# Substitutions in a nanobody against a KaiB domain

The target was a KaiB domain-containing protein from Bacteroidota. The site lay where a helix runs beside an exposed β-strand, with nearby loops and a second helix at its margins. The binder was a 126-residue nanobody.

Target sequence: MEPLLDPADGPEEAAGPEYLLHLYITGATNNSTRAVRNIKEICEEHLKGRYELLIVDVYQQPELAQEKDLIGVPTLIKLRPGLVRRMVGDFSDRERVLKALGVIPPATVIGNE

Starting nanobody: DVQLVESGGGLVQAGGSLRVSCAASGRTSSIQVMGWFRQAPGKEREFVAAIQGIIGITYYADSVKGRFTISRDSAKNTVYLQMNSLKPEDTAVYYCAAGKRIHLTRLSERDVYAYWGQGTQVTVSS

Computed backbone of the complex, before any changes:
């Protein structure tokens, strides 16, 4: 009997992070610095222990940004959970970021159609 | 390929200060984070501090926060660890490490770092 290699043998992909986030920045600009600090603060306050954040400096590693179709920087991409979501800016509006990531607090349940 | 060379270790009395440095050479464009780990005799290598590339955001282990400062000279691909208010428990071999990615939530983990130096001894006498 050969060993079975089950791709879902770890029922917790959550042994890895529940939230997988990539943040694309362009060097040491004020916007880039604020974006990194803002996202880190938000995630530590709301997602502590539940997220992984990879930061890509497009100036240093432009090849990592080529396929991402970035329309601006800084850009935050949530790769997990659920659908891929993208947000551009310095992320100073915490509620907007939390809503975009699908994290608490949820927006008012207003039945957006 | 990347080579890391530490320097500046030595003997210092408790309460004193010491600065260690790490120079990177080779394919340094692949380096996105640099950091320091330390290993005391009989203990596992533990995280001390890290600095991410161009923005210069820093991370510290709780045991050194407020006493140690990591900094970077991007022109020379060199990082420094300024160690103030040294204690005998800071005695260790200090290793420079470099990673290819900025895994912001995992900078304390050895597996994030692809390149390692040979280490420099820091001894803090009581």
């Amino acid at each position: 009997m050969e060993p079975l290699l089950d791709p879902a043998d770890g029922p917790e992909e959550a042994a890895g992070p529940e939230y997988l986030l990539h943040l694309y920045i362009t060097g040491a600009t004020n916007n880039s610095t604020r974006a990194v600090r803002n996202i880190k603060e938000i995630c530590e306050e709301h997602l502590k222990g539940r997220y992984e954040l990879l930061i890509v400096d497009v100036y240093q590693q432009p090849e990592l940004a080529q396929e991402k179709d970035l329309i601006g920087v800084p850009t935050l991409i949530k790769l997990r959970p659920g659908l891929v979501r993208r947000m551009v800016g310095d992320f100073s509006d915490r509620e907007r970021v939390l809503k975009a990531l699908g994290v608490i607090p949820p927006a008012t349940v207003i039945g957006n159609e | 390929d990347v080579q890391l060379v530490e320097s500046g270790g030595g003997l210092v009395q408790a309460g004193g200060s010491l600065r260690v440095s790490c120079a990177a050479s080779g394919r340094t464009s692949s380096i996105q984070v640099m950091g320091w780990f330390r290993q005391a005799p009989g203990k596992e290598r533990e995280f001390v501090a890290a600095i991410q590339g161009i923005i210069g955001i820093t991370y510290y282990a709780d045991s050194v926060k407020g006493r140690f400062t990591i900094s970077r000279d991007s022109a020379k691909n060199t990082v420094y660890l300024q160690m103030n208010s040294l204690k005998p428990e800071d005695t260790a071999v200090y290793y420079c490490a470099a990673g290819k990615r900025i895994h912001l939530t995992r900078l304390s983990e050895r597996d994030v770092y692809a390149y390692w130096g040979q280490g420099t001894q820091v001894t803090v006498s009581s």

Nothing was measured at the bench; all structures and outcomes came from computational prediction. Residues are numbered sequentially along each chain, not by an antibody scheme, and every substitution was in the nanobody.

In the starting model, CDR3 ran along the target strand from Tyr51 to Ile55, CDR2 faced the helix around target Val36, and CDR1 reached target Gln61. Each mutant was built on the best design so far and compared with it.

## 1. Ile55Glu + Arg106His

Binder Ile55, in CDR2, rested against target Ile25, Ser32, Thr33 and Val36, while Arg106, in CDR3, formed a salt bridge with target Glu52. Under Ile55Glu + Arg106His, the predicted affinity of this binder moved downward. No reliable pose emerged. Putting a carboxylate on a largely nonpolar patch and giving up an ion pair could each have been costly.

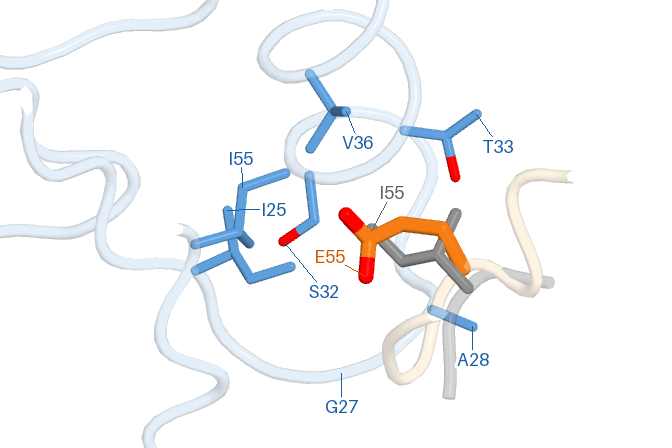
Ile55Glu laid onto the earlier pose near target Ile25, Thr33 and Val36, with the old side chain gray, the new one orange and target residues blue. Each close-up shows one of several predicted models, with close polar atoms joined by dashes; the text goes by what most predictions agree on, which may be fewer bonds.

## 2. Ile102Leu + His103Arg

In CDR3, Ile102 touched target Ile55 and hydrogen-bonded to it backbone to backbone; His103 lay against target Leu54 and hydrogen-bonded to target Glu52. With these substitutions, computed affinity for the target went down. The complex could not be placed with confidence. Leucine lacks the β-branching that favors an extended backbone, and arginine may have fitted less well than a compact ring.

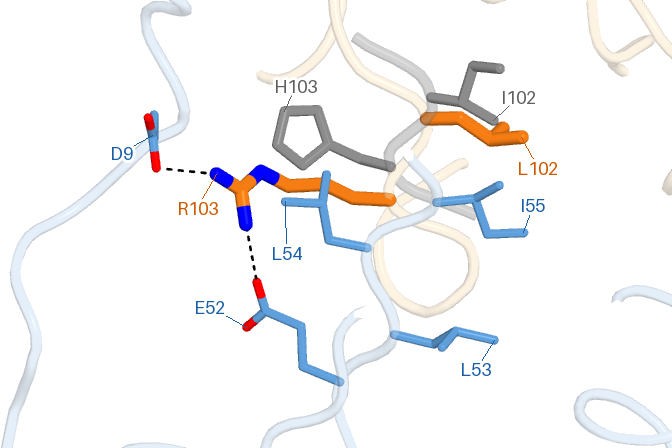
Ile102Leu and His103Arg beside target Glu52, Leu54 and Ile55.

## 3. Ser30Gly + Tyr59Ser

Ser30, in CDR1, had no persistent target contact, and Tyr59, in CDR2, only grazed target Lys40. The variant was predicted to bind about as strongly. Gly30 and Ser59 behaved like the residues they replaced, suggesting that neither position contributed much at this stage. The starting design was retained.

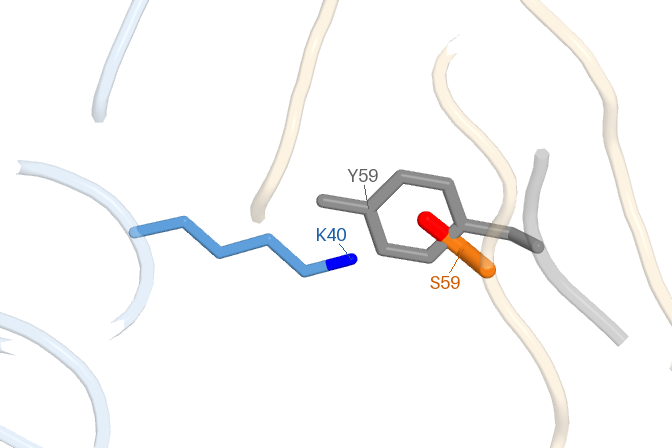
Tyr59Ser near target Lys40.

## 4. Gln32His + Leu104Trp

Gln32, in CDR1, leaned on target Gln61. Binder Leu104 sat among target Lys40, Leu53 and Ile55, its backbone hydrogen-bonded to that of Leu53. Under this pair, modelled affinity moved downward, and the pose became uncertain. An indole may be too bulky for the space between helix and strand, although His32 could have shared the blame.

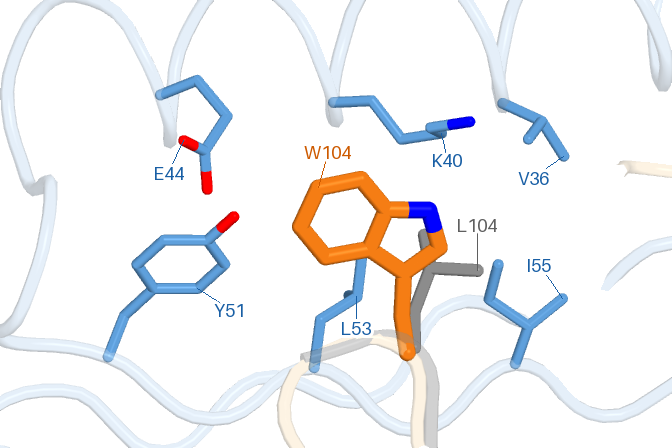
Leu104Trp among target Val36, Lys40, Leu53 and Ile55.

## 5. Arg101Leu + Ile102Ala

Arg101, in CDR3, lay across target Leu54 and Leu64, and its neighbor Ile102 paired with target Ile55. Predicted affinity for the target went up, making this mutant the best design so far.

Leu101 only brushed target Leu54, Gln61 and Leu64, while Ala102 kept both the backbone bond and the contact with target Ile55. Binder Ile54 left target Gly27 and met target Ile55. These contacts do not clearly explain the gain, though removing a charge from beside the target's leucines may have helped.

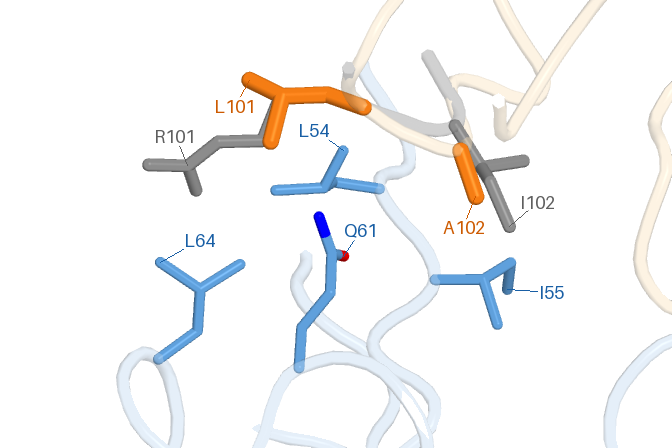
Arg101Leu and Ile102Ala beside target Leu54, Ile55, Gln61 and Leu64.

## 6. Ile55Val + Ile57Arg

Binder Ile55 now touched target Thr33 and Val36, and binder Ile57 touched target Lys40. The variant was expected to bind far less strongly, and it had no dependable pose. Arginine would have brought a positive charge close to the lysine, a plausible source of repulsion, while valine offered the helix less nonpolar surface.

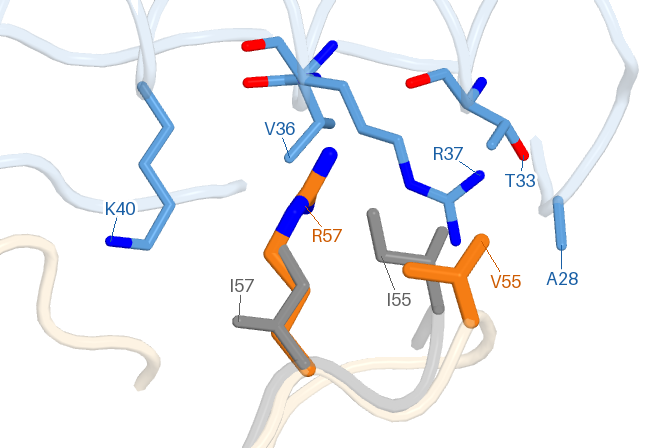
Ile55Val and Ile57Arg laid onto the earlier pose near target Thr33, Val36, Arg37 and Lys40.

## 7. Gln32Leu + Ile57Asp

Binder Gln32 hydrogen-bonded to target Gln60 and touched Gln61, while binder Ile57 lay against target Lys40. Under Gln32Leu + Ile57Asp, computed affinity moved upward, and both substitutions were carried forward.

Binder Asp57 formed a salt bridge with Lys40, and Leu32 settled against target Ile55 and Asp57. Among other shifts, binder Ile54 reached target Val36 and binder Ile55 reached target Arg37, while Lys100 and Thr105 of CDR3 lost hydrogen bonds. Charge complementarity is an attractive explanation, consistent with the arginine in mutant 6, but Leu32 may also have contributed.

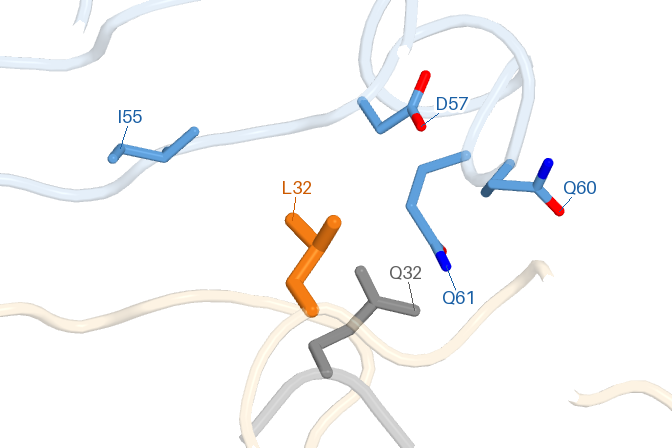
Gln32Leu beside target Ile55, Asp57, Gln60 and Gln61.

## 8. Gln52Thr + Ala102Ile

Gln52, in CDR2, made only glancing contact with target Ile55, the residue with which binder Ala102 was paired. Modelled affinity for the target went up sharply, and this became the best design so far.

Thr52 had no lasting target contact, and the restored Ile102 made the same kinds of contact as alanine. Binder Leu104 regained target Lys40, although it and Leu32 lost target Ile55. The contacts alone do not account for so large a gain. Isoleucine may have filled the space better and steadied the strand, or Thr52 may have acted indirectly.

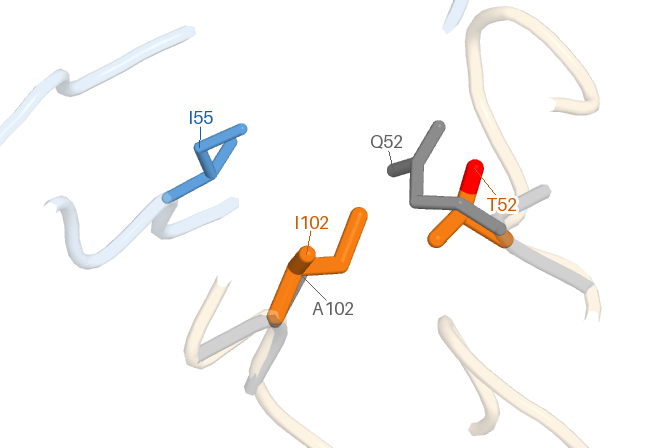
Gln52Thr and Ala102Ile near target Ile55.

## 9. Leu101Trp + Ile102Thr

Binder Leu101 now nestled against target Leu54, Val56 and Gln61, with Ile102 alongside target Ile55. This variant was predicted to bind much less strongly. Trp101 kept Leu54 and Val56 but lost Gln61; Thr102 kept the backbone bond but no longer packed against Ile55. Since threonine is also β-branched, branching alone was apparently not enough, though the tryptophan may have fitted poorly too.

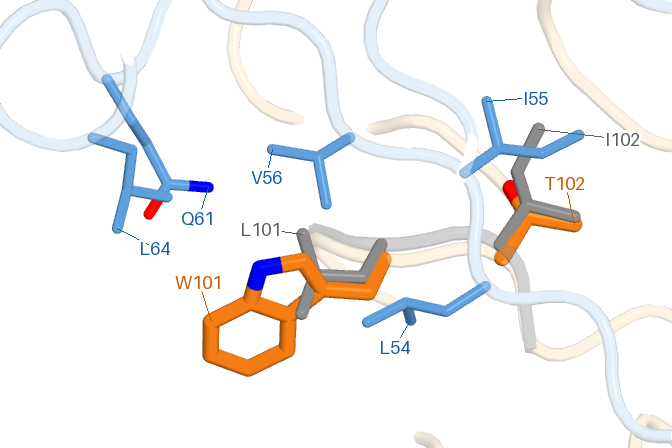
Leu101Trp and Ile102Thr beside target Leu54, Ile55, Val56 and Gln61.

## 10. Leu101Phe + Leu104Asn

Binder Leu101 covered target Leu54, Val56 and Gln61, and Leu104 lay between target Lys40 and Leu53. Under these substitutions, expected affinity moved downward. Yet Phe101 extended to target Leu64, and Asn104 added hydrogen bonds to target Lys40 and Tyr51 while keeping the backbone pairing. The new bonds may not have repaid the cost of stripping water from an amide where a leucine had been.

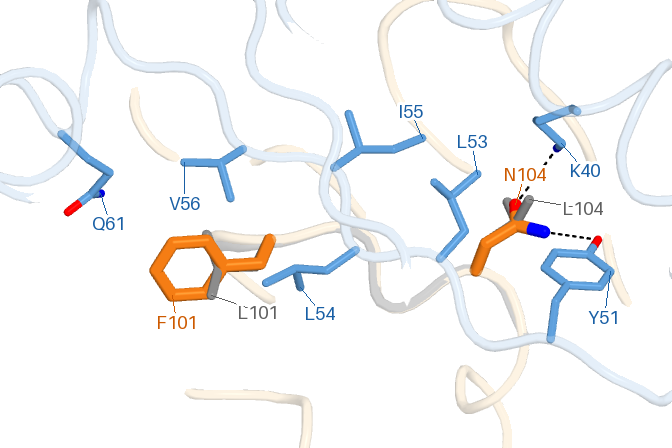
Leu101Phe and Leu104Asn near target Lys40, Tyr51, Leu53, Leu54 and Val56.

## 11. Ser29Gln + Arg106Asp

Ser29, in CDR1, just reached target Gln60, and binder Arg106 held its salt bridge to target Glu52. Predicted affinity for the target went down steeply. The model found no convincing arrangement of the two chains. Charge reversal seems the likelier cause, since it would set one carboxylate against another.

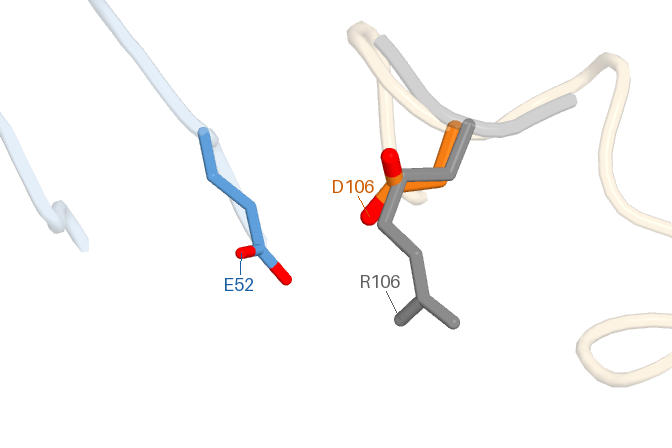
Arg106Asp near target Glu52.

## 12. Ile102Gly + Leu104Arg

Binder Ile102 and Leu104 made the backbone bonds to target Ile55 and Leu53, respectively. The variant probably bound far less strongly, according to the prediction, and its pose was unresolved. Glycine would have removed side-chain packing and loosened the strand, while arginine would have put a positive charge near target Lys40.

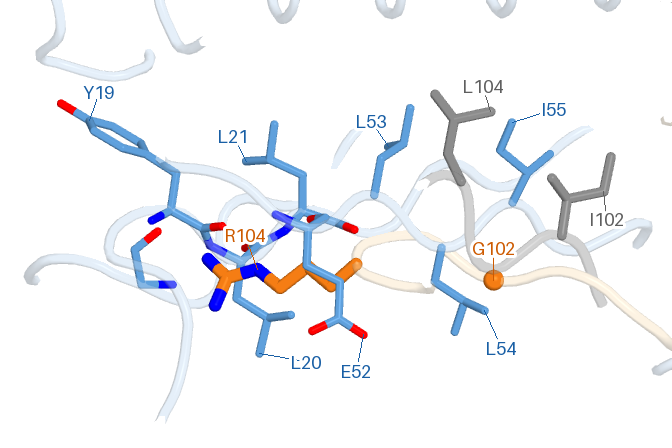
Ile102Gly and Leu104Arg laid onto the earlier pose near target Glu52, Leu53, Leu54 and Ile55.

## 13. Ile54Trp + Arg106His

Ile54, in CDR2, sat against target Ile25, Ala28 and Val36, and binder Arg106 paired with target Glu52. Under Ile54Trp + Arg106His, computed affinity moved far downward.

Trp54 spread onto target Ser32 and Thr33, but binder Ile55 lost target Arg37 and binder Asp57 lost its packing against target Lys40, as though the ring had nudged CDR2 aside. His106 hydrogen-bonded to Glu52 without replacing the salt bridge. Either change could explain the loss.

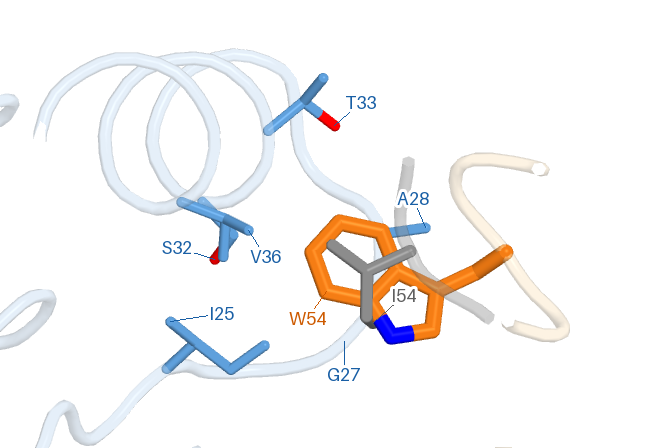
Ile54Trp among target Ile25, Ala28, Ser32, Thr33 and Val36.

## 14. Ser30His + Ile54Gln

Binder Ser30 skimmed target Gln60, while binder Ile54 occupied the patch formed by target Ile25, Ala28 and Val36. Modelled affinity for the target went down markedly, with no trustworthy pose. Those target side chains offer an amide no hydrogen-bond partners, so Gln54 is the more natural suspect.

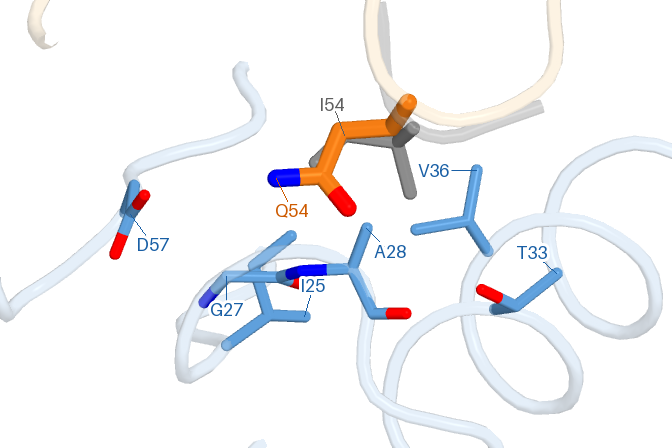
Ile54Gln laid onto the earlier pose near target Ile25, Ala28 and Val36.

## 15. Ser30Ile + Arg106Pro

Binder Ser30 lay at the fringe by target Gln60, and Arg106 was ion-paired with target Glu52. This variant was expected to bind much less strongly, and its placement was uncertain. Proline removed the charge and may also have distorted the end of the CDR3 strand; any effect of Ile30 could not be separated.

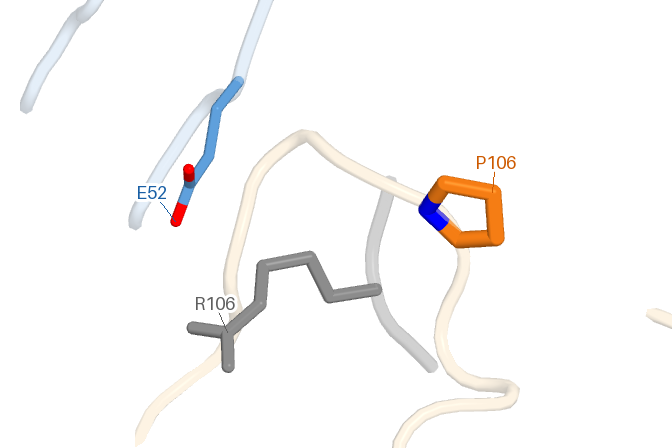
Arg106Pro laid onto the earlier pose near target Glu52.

## 16. Ile102Asn + Leu104Asp

Binder Ile102 rested on target Ile55, and Leu104 on target Lys40 and Leu53. Under this pair, predicted affinity moved a long way downward. The backbone bonds survived, Asn102 still touched Ile55, and Asp104 even formed a salt bridge with Lys40, though it lost side-chain packing with Leu53. As in mutant 10, new polar contacts seemed a poor exchange for nonpolar ones along this strand.

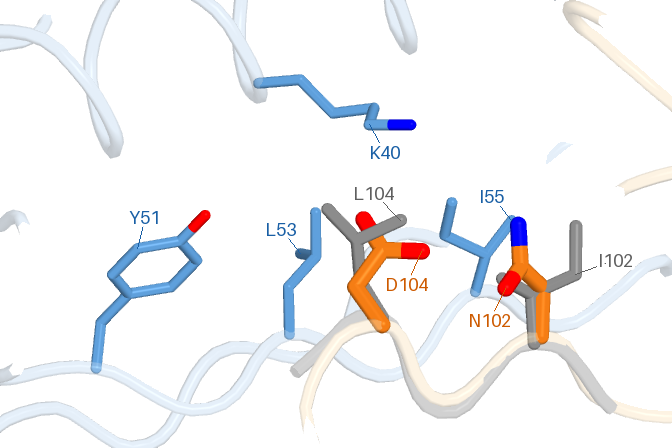
Ile102Asn and Leu104Asp beside target Lys40, Leu53 and Ile55.

## 17. Ser30Pro + Ile102Phe

Binder Ser30 lightly touched target Gln60, and Ile102 was paired with target Ile55. Computed affinity for the target went down substantially. Both new residues kept the old contacts, while binder Leu101 lost target Val56 and Thr105 gained target Glu52. Such small changes explain little, though the phenyl ring may have crowded the strand or proline may have strained CDR1.

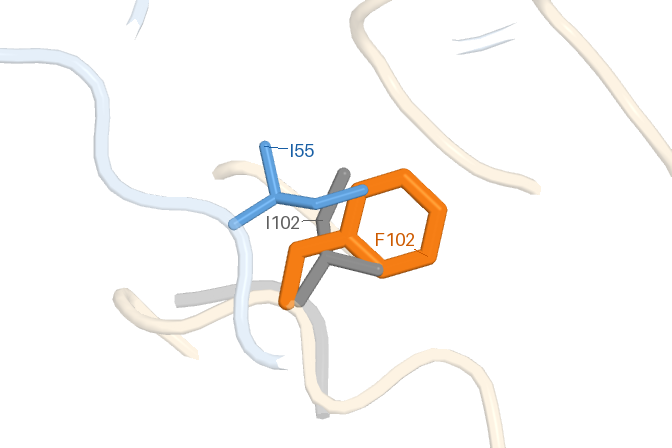
Ile102Phe beside target Ile55.

## 18. Ile55Ser + Leu101Arg

Binder Ile55 lay along target Thr33, Val36 and Arg37, and Leu101 against target Leu54, Val56 and Gln61. The variant was predicted to bind far less strongly.

Ser55 retained only a faint contact with Val36, which binder Ile54 lost altogether. Arg101 kept Leu54 and Val56 and hydrogen-bonded to Gln61. A weakened hold on the helix probably mattered, and the return to arginine may have undone the gain in mutant 5.

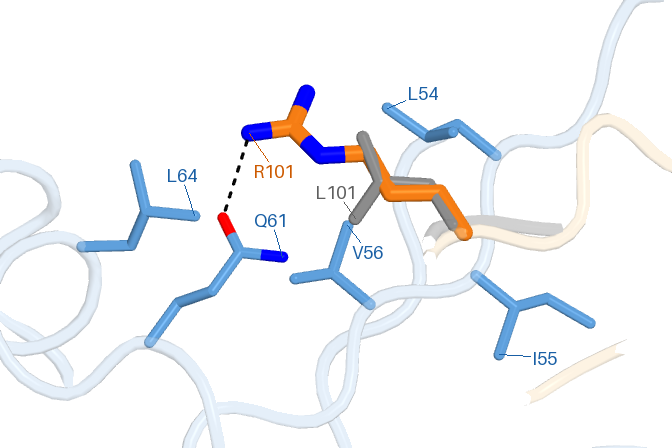
Leu101Arg beside target Leu54, Val56 and Gln61.

## The best design and what the target asks of a binder

The best design overall was mutant 8, carrying Gln32Leu + Gln52Thr + Ile57Asp + Arg101Leu, with position 102 back to isoleucine. It was predicted to bind far more strongly than the start, with a confidently modelled interface.

Final nanobody: DVQLVESGGGLVQAGGSLRVSCAASGRTSSILVMGWFRQAPGKEREFVAAITGIIGDTYYADSVKGRFTISRDSAKNTVYLQMNSLKPEDTAVYYCAAGKLIHLTRLSERDVYAYWGQGTQVTVSS

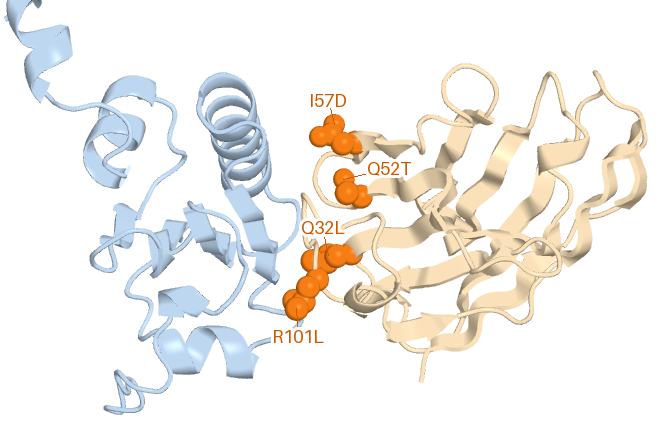
The final complex, with the target pale blue, the binder pale orange and side chains that differ from the start as orange spheres.

Because substitutions always came in pairs, preferences at single positions remain inferences. The predictions favored a CDR3 strand paired with the backbone of target Leu53 and Ile55, carrying medium-sized aliphatic side chains: Leu101 over target Leu54 and Val56, Ile102 against target Ile55, and Leu104 between target Lys40 and Leu53. Alanine was tolerated at 102, but the best design had isoleucine. Binder His103 and Thr105 completed the strand, touching target Leu54 and Tyr51.

In CDR2, the predictions favored isoleucines at 54 and 55 to cover the patch around target Val36. They also favored complementary charges on the flanks, with binder Asp57 facing target Lys40 and Arg106 facing target Glu52. Binder Tyr59 added a hydrogen bond to that lysine, and Leu32 rested against target Asp57.

The models argued against like charges near target Lys40 or Glu52, against shortening binder Ile55, and against aromatic, polar or charged replacements at the aliphatic positions, even when these made additional contacts.